Side-chain replacements in a nanobody against a DUF982 protein

The target is a DUF982 domain-containing protein from Hyphomicrobiales.

Target sequence: MSEKTFATPIHLKLSSKRQTVVRTVWEAHELLRQWPGRRGREYRAALQRCLDALDGLTSVNRASRCFAAAARESGLLLA

Starting nanobody, numbered sequentially along the chain and not by an antibody scheme: QVQLVESGGGLVQAGGSLRLSCAASGFTFPIVGDYWYRQAPGKEREWVAAIRVGNGATRYADSVKGRFTISRDNAKNTVYLQMNSLKPEDTAVYYCNVEVKVADDYYDFYWGQGTQVTVSA

Computed backbone of the complex, before any changes:
């Protein structure tokens, strides 16, 4: 509950020299607050789903899928 | 007009305690989350603690777990950071940040001006 851990960690390339692994909804939400990518439809959906998951209103898995989609939208997703 | 006013910073010896406050006023949209960040000289701003308004869930950075406690007084629309067992590496400007829900798919974030915390050896 407090950890909100993703079933599969999501790997991101934040810049040419920075990579990170996102393991929890809390970490995903923190990145979304300082998002380096485009803040389009997938970003807005991910922010909403991650916040809902932190509030216990949706599943961690749904938040994970939406976060990966936001990362893909901005070209930040590794592999 | 939206305002966030941090207070409670100061100079304290290592091992000491401080309690930061952040009073929010002028918001017309619901505050849904409160956050504390800090920025030491020459470093990037880093997240410290978070509290969700709806269910009271909290989370802390590993570096402060067990020493810091975030809390919220809903009646006063004020968030607090109780900082115990302070270390010199906690020295930074501390910023409060509030998250508001403007619409179902639109959130906004507001930053306070910051309050200095200095921990001497």
């Amino acid at each position: 509950m407090s950890e909100k851990t993703f079933a599969t960690p999501i790997h991101l390339k934040l810049s040419s020299k920075r990579q990170t692994v996102v393991r929890t909804v809390w970490e995903a939400h923190e990145l979304l607050r300082q998002w380096p990518g485009r803040r389009g439809r997938e970003y807005r959906a991910a922010l909403q789903r991650c916040l809902d998951a932190l509030d216990g209103l949706t599943s961690v898995n749904r938040a994970s899928r939406c976060f990966a989609a936001a990362a893909r939208e901005s070209g930040l997703l590794l592999a | 007009q939206v305002q966030l006013v941090e207070s409670g910073g100061g100079l304290v010896q290592a091992g000491g305690s401080l309690r930061l406050s952040c009073a929010a006023s002028g918001f017309t949209f619901p505050i849904v989350g409160d956050y504390w960040y800090r920025q030491a000289p020459g470093k990037e701003r880093e997240w410290v603690a978070a509290i969700r308004v709806g269910n009271g869930a909290t989370r802390y950075a590993d570096s402060v777990k067990g020493r810091f406690t975030i809390s919220r007084d809903n009646a006063k629309n004020t968030v607090y950071l109780q900082m115990n067992s302070l270390k010199p590496e906690d020295t930074a400007v501390y910023y409060c940040n509030v998250e508001v829900k403007v619409a179902d798919d639109y959130y906004d974030f507001y930053w306070g001006q910051g309050t200095q915390v200095t921990v001497s050896a």

Nothing here has been measured in the laboratory: all structures and effects on binding are a model's predictions.

What does Y107L do to the starting design, where Tyr107 in the binder's CDR3 loop lies against target Leu47, Gln48 and Leu51?

The replacement is predicted to destabilize the complex, so the starting design remains the parent, the design on which the next trial builds. The variant cannot be placed reliably on the target. Leucine may fit this stretch of helix less well than tyrosine, but there are no contacts to show why.

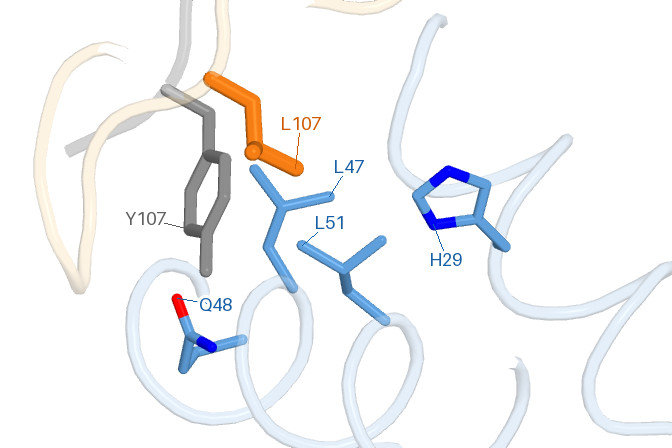
Y107L is shown near target His29, Leu47, Gln48 and Leu51, with the old side chain in gray, the new one in orange and target residues in blue. Only one of the repeated predictions is pictured each time, with dashes for its possible hydrogen bonds; some don't hold up in repeat predictions, and the text doesn't count them.

What about R52L in CDR2, where the binder's arginine rests on target Trp26 and Leu54 and forms a salt bridge with target Asp55?

This too is predicted to destabilize the complex, and Arg52 stays. No dependable binding arrangement emerges. Leucine could in principle suit the two hydrophobic neighbors, but it is shorter than arginine and uncharged, so losing the pairing with the aspartate is a likely cost.

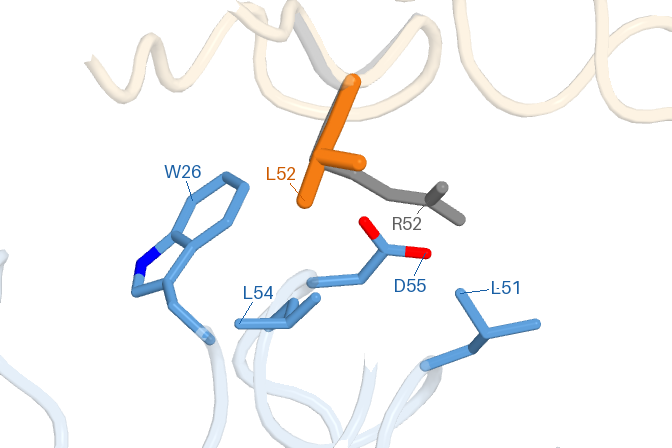
R52L is overlaid on the parent's pose, beside target Trp26, Leu51, Leu54 and Asp55.

How does the design respond to G54K, at a CDR2 glycine that has no steady contact with the target?

G54K is predicted to stabilize the complex and becomes part of the parent. The new lysine lies against target Asp55 and Leu57, where a helix gives way to a loop. The benefit probably comes from placing a side chain on previously unused surface. A positive charge near an aspartate might also help, although no salt bridge appears.

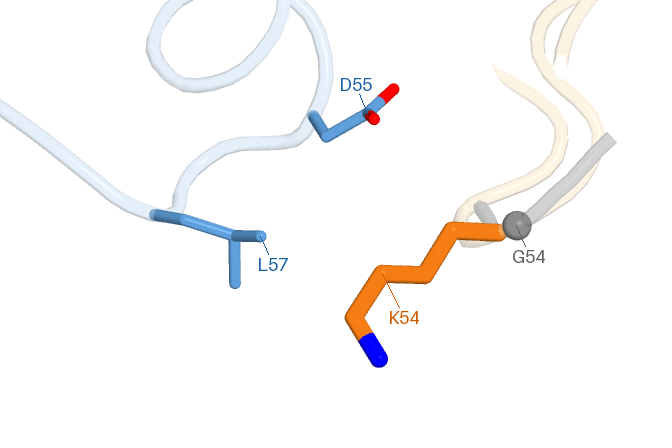
G54K is shown with target Asp55 and Leu57.

What follows from V102I/F109Y in CDR3, given that binder Val102 makes no lasting target contact and Phe109 leans on target Arg33?

The pair is predicted to stabilize the complex greatly, and both replacements are carried forward. Tyr109 keeps the contact with Arg33 and adds a hydrogen bond to target His29, while Ile102 still finds no steady partner. Elsewhere, binder Arg59 recovers the salt bridge to target Glu3 seen in the starting design, and binder Tyr35 loses its contact with Arg33. The added hydroxyl is an appealing explanation, but this trial cannot divide the credit between the two replacements.

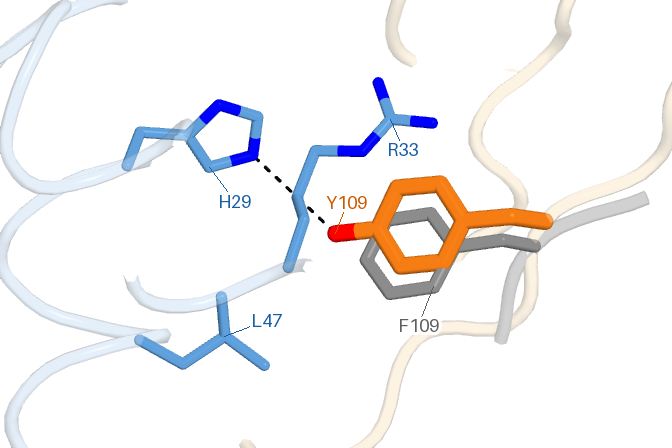
F109Y is shown among target His29, Arg33 and Leu47.

Binder Asn55 touches target Asp55 and hydrogen-bonds to the backbone of target Leu54 and Asp55. Binder Arg59 pairs with target Glu3 and rests on Trp26, while binder Asn97 hydrogen-bonds to target Arg33. What happens with N55D/R59T/N97K?

A large destabilization is predicted, and the parent is kept. The variant has no trustworthy pose, so any reason rests on chemistry alone. The new aspartate would sit by a target aspartate, the lysine would face a target arginine, and threonine cannot form a salt bridge. Any of these could contribute.

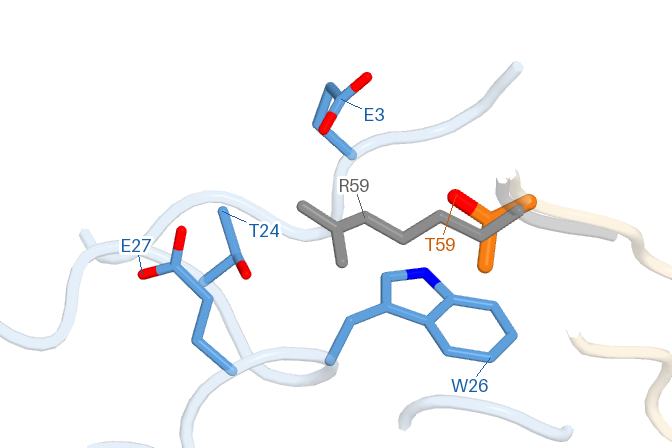
R59T is overlaid on the parent's pose, near target Glu3, Thr24, Trp26 and Glu27.

How does N97R/Y109F fare, when binder Asn97 hydrogen-bonds to target Arg33, and Tyr109 both lies on that arginine and bonds to target His29?

It is predicted to destabilize the complex severely, and neither replacement is kept. The model finds no convincing placement. Phenylalanine removes the hydroxyl, while arginine would bring a positive charge up to Arg33. Since earlier designs dock with Phe109, suspicion falls on Arg97, though it is not tested alone.

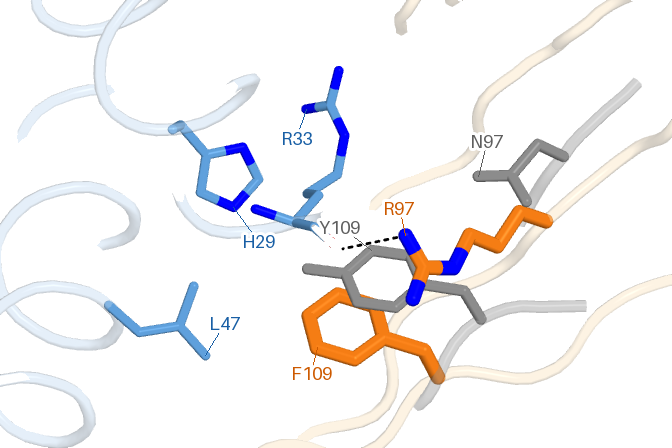
N97R/Y109F is shown with target His29, Arg33 and Leu47.

What is the effect of N55K/Y107N, which replaces the binder asparagine bonded to the backbone of target Leu54 and Asp55, and the tyrosine now resting on target Leu47 and Leu51?

Together they are predicted to destabilize the complex, so the parent stands. Lys55 only grazes target Asp55 and Gly56. Asn107 keeps Leu51 and hydrogen-bonds to target Gln48, but leaves Leu47. Binder Trp47 gains a contact with target Glu30, and binder Lys101 a hydrogen bond to Gln48. Meanwhile, binder Glu99 loses its bond to target His29, and binder Asp105 its packing against target Arg44. The gains apparently fail to repay the losses, which include the backbone hydrogen bonds.

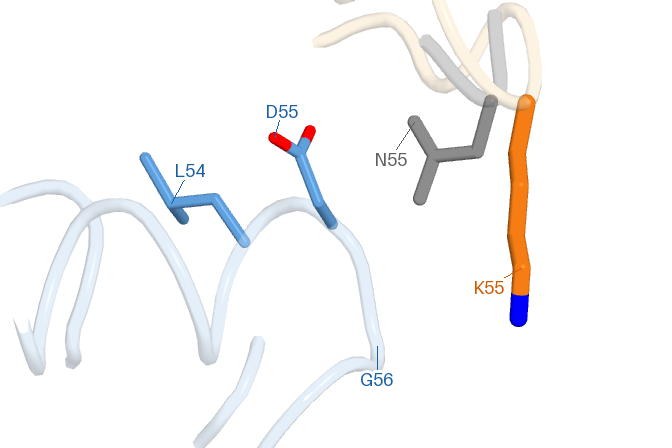
N55K is shown beside target Leu54, Asp55 and Gly56.

In CDR2, the binder's small Ala50 sits against target Trp26. What does A50F do there?

The prediction is a strongly destabilized complex, and the alanine is retained. With no reliable pose to inspect, crowding is the likeliest inference: a rigid phenyl ring may not fit where a methyl group already reaches the tryptophan.

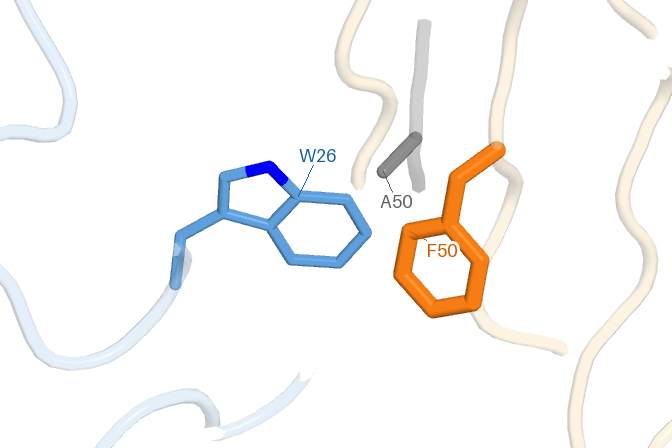
A50F is shown next to target Trp26.

What comes of R52Y/A57I/D104H? Binder Arg52 contacts target Trp26, Leu54 and Asp55, whereas binder Ala57 only brushes target Trp26 and Leu54, and binder Asp104 only brushes target Gln48.

The combination is predicted to destabilize the complex sharply and is dropped. The variant settles into no clear position. Removing the Arg52 salt bridge is a plausible cause, in line with R52L, but the other two replacements may share responsibility.

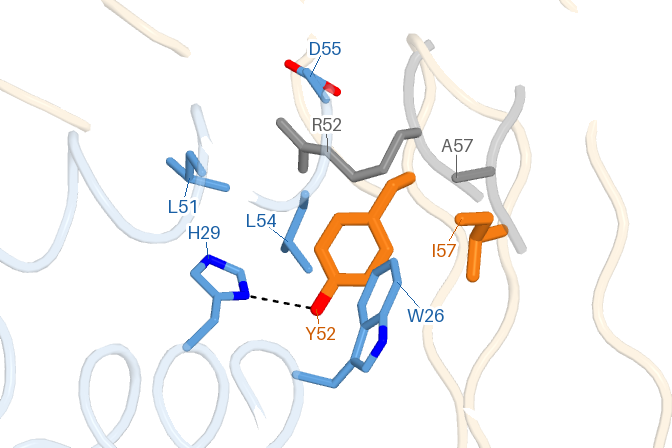
R52Y/A57I is shown with target Trp26, His29, Leu51, Leu54 and Asp55.

What happens with Y109L alone, replacing the binder tyrosine that bonds to target His29 and lies on target Arg33?

It is predicted to destabilize the complex by a wide margin, so Tyr109 stays. Leucine still touches Arg33 but offers no hydrogen bond. Neighboring contacts shift as well: binder Tyr35 trades His29 for Arg33, binder Tyr37 stops packing against Arg33, and binder Glu99 leaves target Leu51. Binder Arg59 gains a salt bridge to target Glu27. A flat ring with a polar tip probably suits the flat arginine head and nearby histidine better than a branched aliphatic group does.

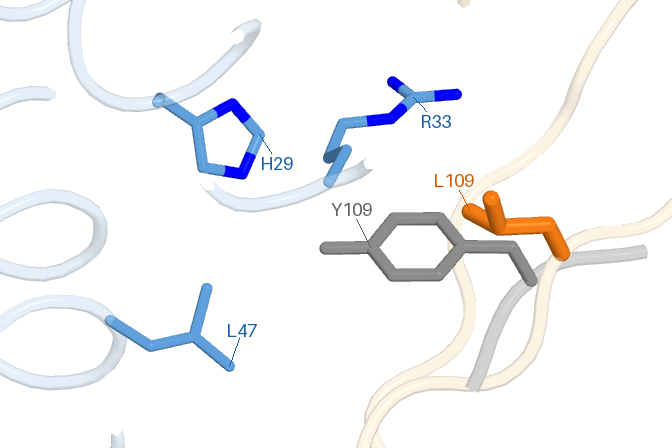
Y109L is shown among target His29, Arg33 and Leu47.

How does R52G/D105Y turn out, given that binder Arg52 pairs with target Asp55 while touching Trp26 and Leu54, and binder Asp105 pairs with target Arg44?

These replacements are predicted to destabilize the complex heavily, and the parent is unchanged. No credible pose is found. Two salt bridges are removed at once, and glycine also gives up the arginine's packing, so the damage cannot be assigned to one position.

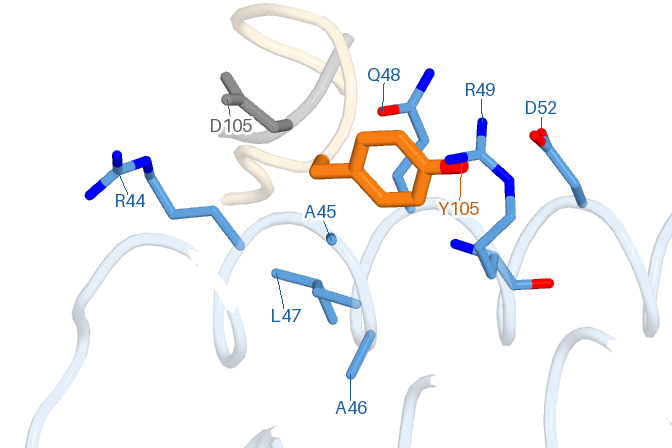
D105Y is overlaid on the parent's pose, by target residues Arg44 through Arg49 and Asp52.

What does Y107V do at the binder tyrosine that covers target Leu47 and Leu51?

Predicted stability is essentially unchanged, and the parent keeps Tyr107. Valine touches only Leu47, while binder Asp104 gains a contact with target Gln48 and binder Glu99 loses one with Leu51. An aromatic ring therefore seems dispensable here. The contacts do not explain why valine is tolerated when leucine, tried in an earlier parent, is not.

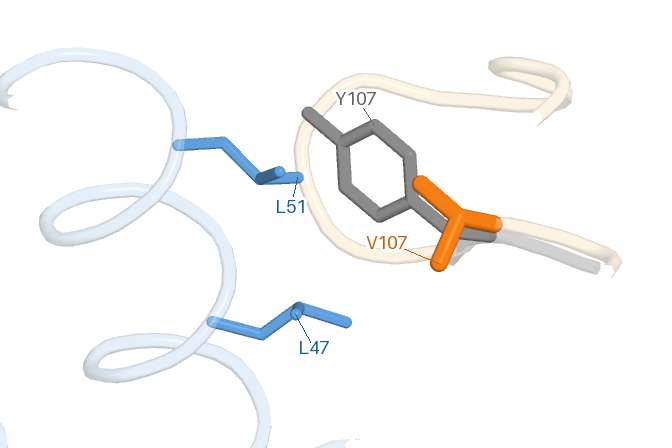
Y107V is shown with target Leu47 and Leu51.

And A57L, at the CDR2 alanine that just skims target Trp26 and Leu54?

This replacement is predicted to stabilize the complex, and the variant becomes the parent. The binder's new leucine lies against both residues and also reaches target Ser2 and Lys4 near the N-terminus. The longer hydrophobic side chain probably fills space that alanine leaves open.

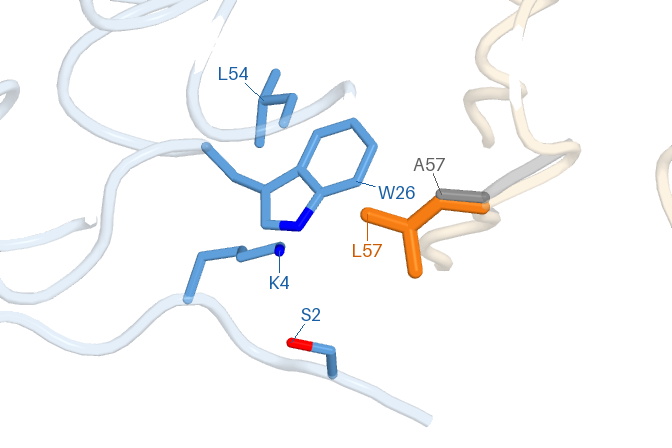
A57L is shown with target Ser2, Lys4, Trp26 and Leu54.

Binder Ala50 and Arg59 both touch target Trp26, Arg59 also pairs with target Glu3, and binder Lys54 rests on target Asp55 and Leu57. What does A50I/K54L/R59L bring?

The set is predicted to stabilize the complex, and all three pass into the parent. Ile50 and Leu59 both contact Trp26, and binder Leu54 keeps the lysine's partners. Binder Tyr35 and Trp47 also gain contacts with Trp26, while binder Arg52 loses its own. Tyr35 leaves target His29, and binder Tyr37 no longer packs against target Arg33. A more hydrophobic enclosure of the tryptophan may outweigh the lost Glu3 salt bridge, though no single replacement can be credited.

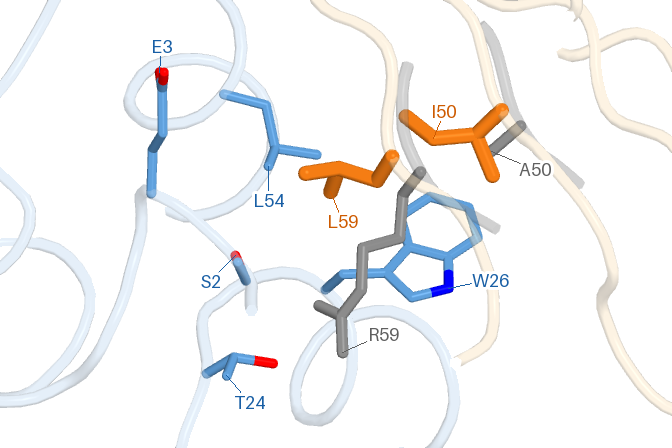
A50I/R59L is shown near target Ser2, Glu3, Thr24, Trp26 and Leu54.

What is the result of L54Y, where the binder's leucine lies on target Asp55 and Leu57?

The complex is predicted to be about as stable as before, so the leucine stays. Tyrosine touches the same two residues. Since lysine, leucine and tyrosine all make these contacts, having a side chain here seems to matter more than its exact chemistry.

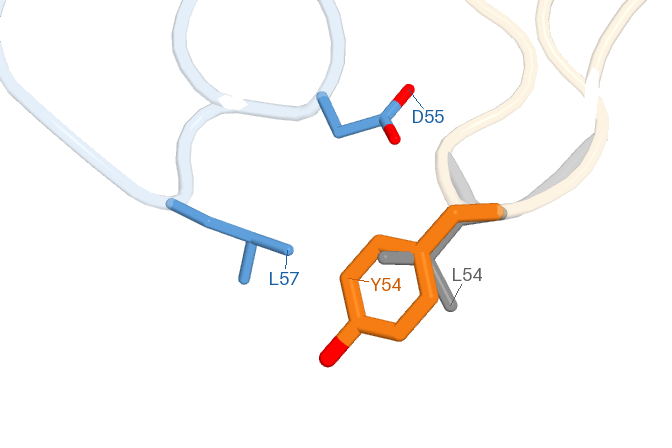
L54Y is shown beside target Asp55 and Leu57.

What about Y35R in CDR1, where the binder's tyrosine now sits against target Trp26?

It is predicted to destabilize the complex greatly and is not adopted. Arginine still touches Trp26 and even hydrogen-bonds to target His29, but its positive charge lies close to target Arg33. Repulsion between the two probably outweighs the new bond.

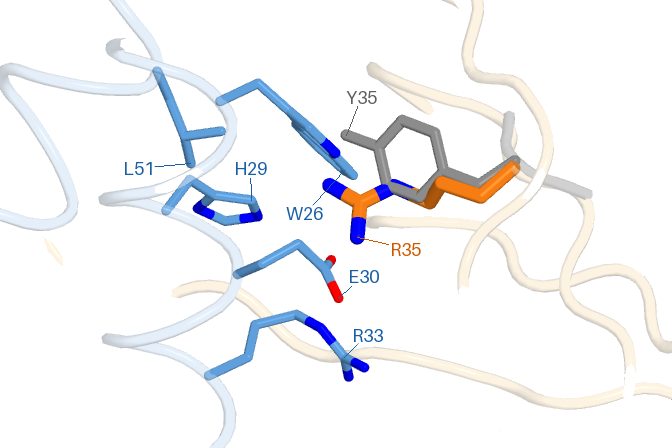
Y35R is shown with target Trp26, His29, Glu30, Arg33 and Leu51.

The best design overall carries A50I/G54L/A57L/R59L/V102I/F109Y. Its interface is modelled with confidence, and its complex is predicted to be far more stable than that of the starting design.

Final sequence: QVQLVESGGGLVQAGGSLRLSCAASGFTFPIVGDYWYRQAPGKEREWVAIIRVLNGLTLYADSVKGRFTISRDNAKNTVYLQMNSLKPEDTAVYYCNVEVKIADDYYDYYWGQGTQVTVSA

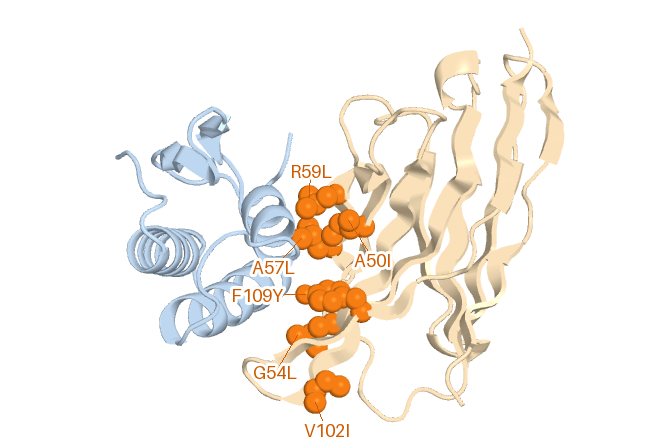
The whole final complex is shown with the target in pale blue, the binder in pale orange and the side chains that differ from the start as orange spheres.

What, then, does this target want from a binder?

The predictions favor a hydrophobic surround for target Trp26, supplied by binder Tyr35, Trp47, Ile50 and Leu59. They also favor filling out CDR2, with leucine at binder position 57 reaching target Lys4 and Leu54, and a sizeable side chain at binder position 54, where leucine and tyrosine serve about equally.

Around target His29, Glu30 and Arg33, the favored design uses neutral polar or acidic partners: binder Tyr37, Asn97 and Glu99 make hydrogen bonds, and the ring of Tyr109 lies on Arg33, although its bond to His29 is absent from the final model. Binder Arg52 and Asp105 provide opposite charges for target Asp55 and Arg44, and binder Asn55 holds the target backbone. Binder Tyr107 covers target Leu47 and Leu51, with valine a tolerated alternative.

The predictions argue against positive charge near target Arg33, most directly at binder position 35 and, from combined replacements only, at position 97. They also disfavor giving up the binder's Arg52, putting phenylalanine at position 50, and using leucine at position 107 or 109.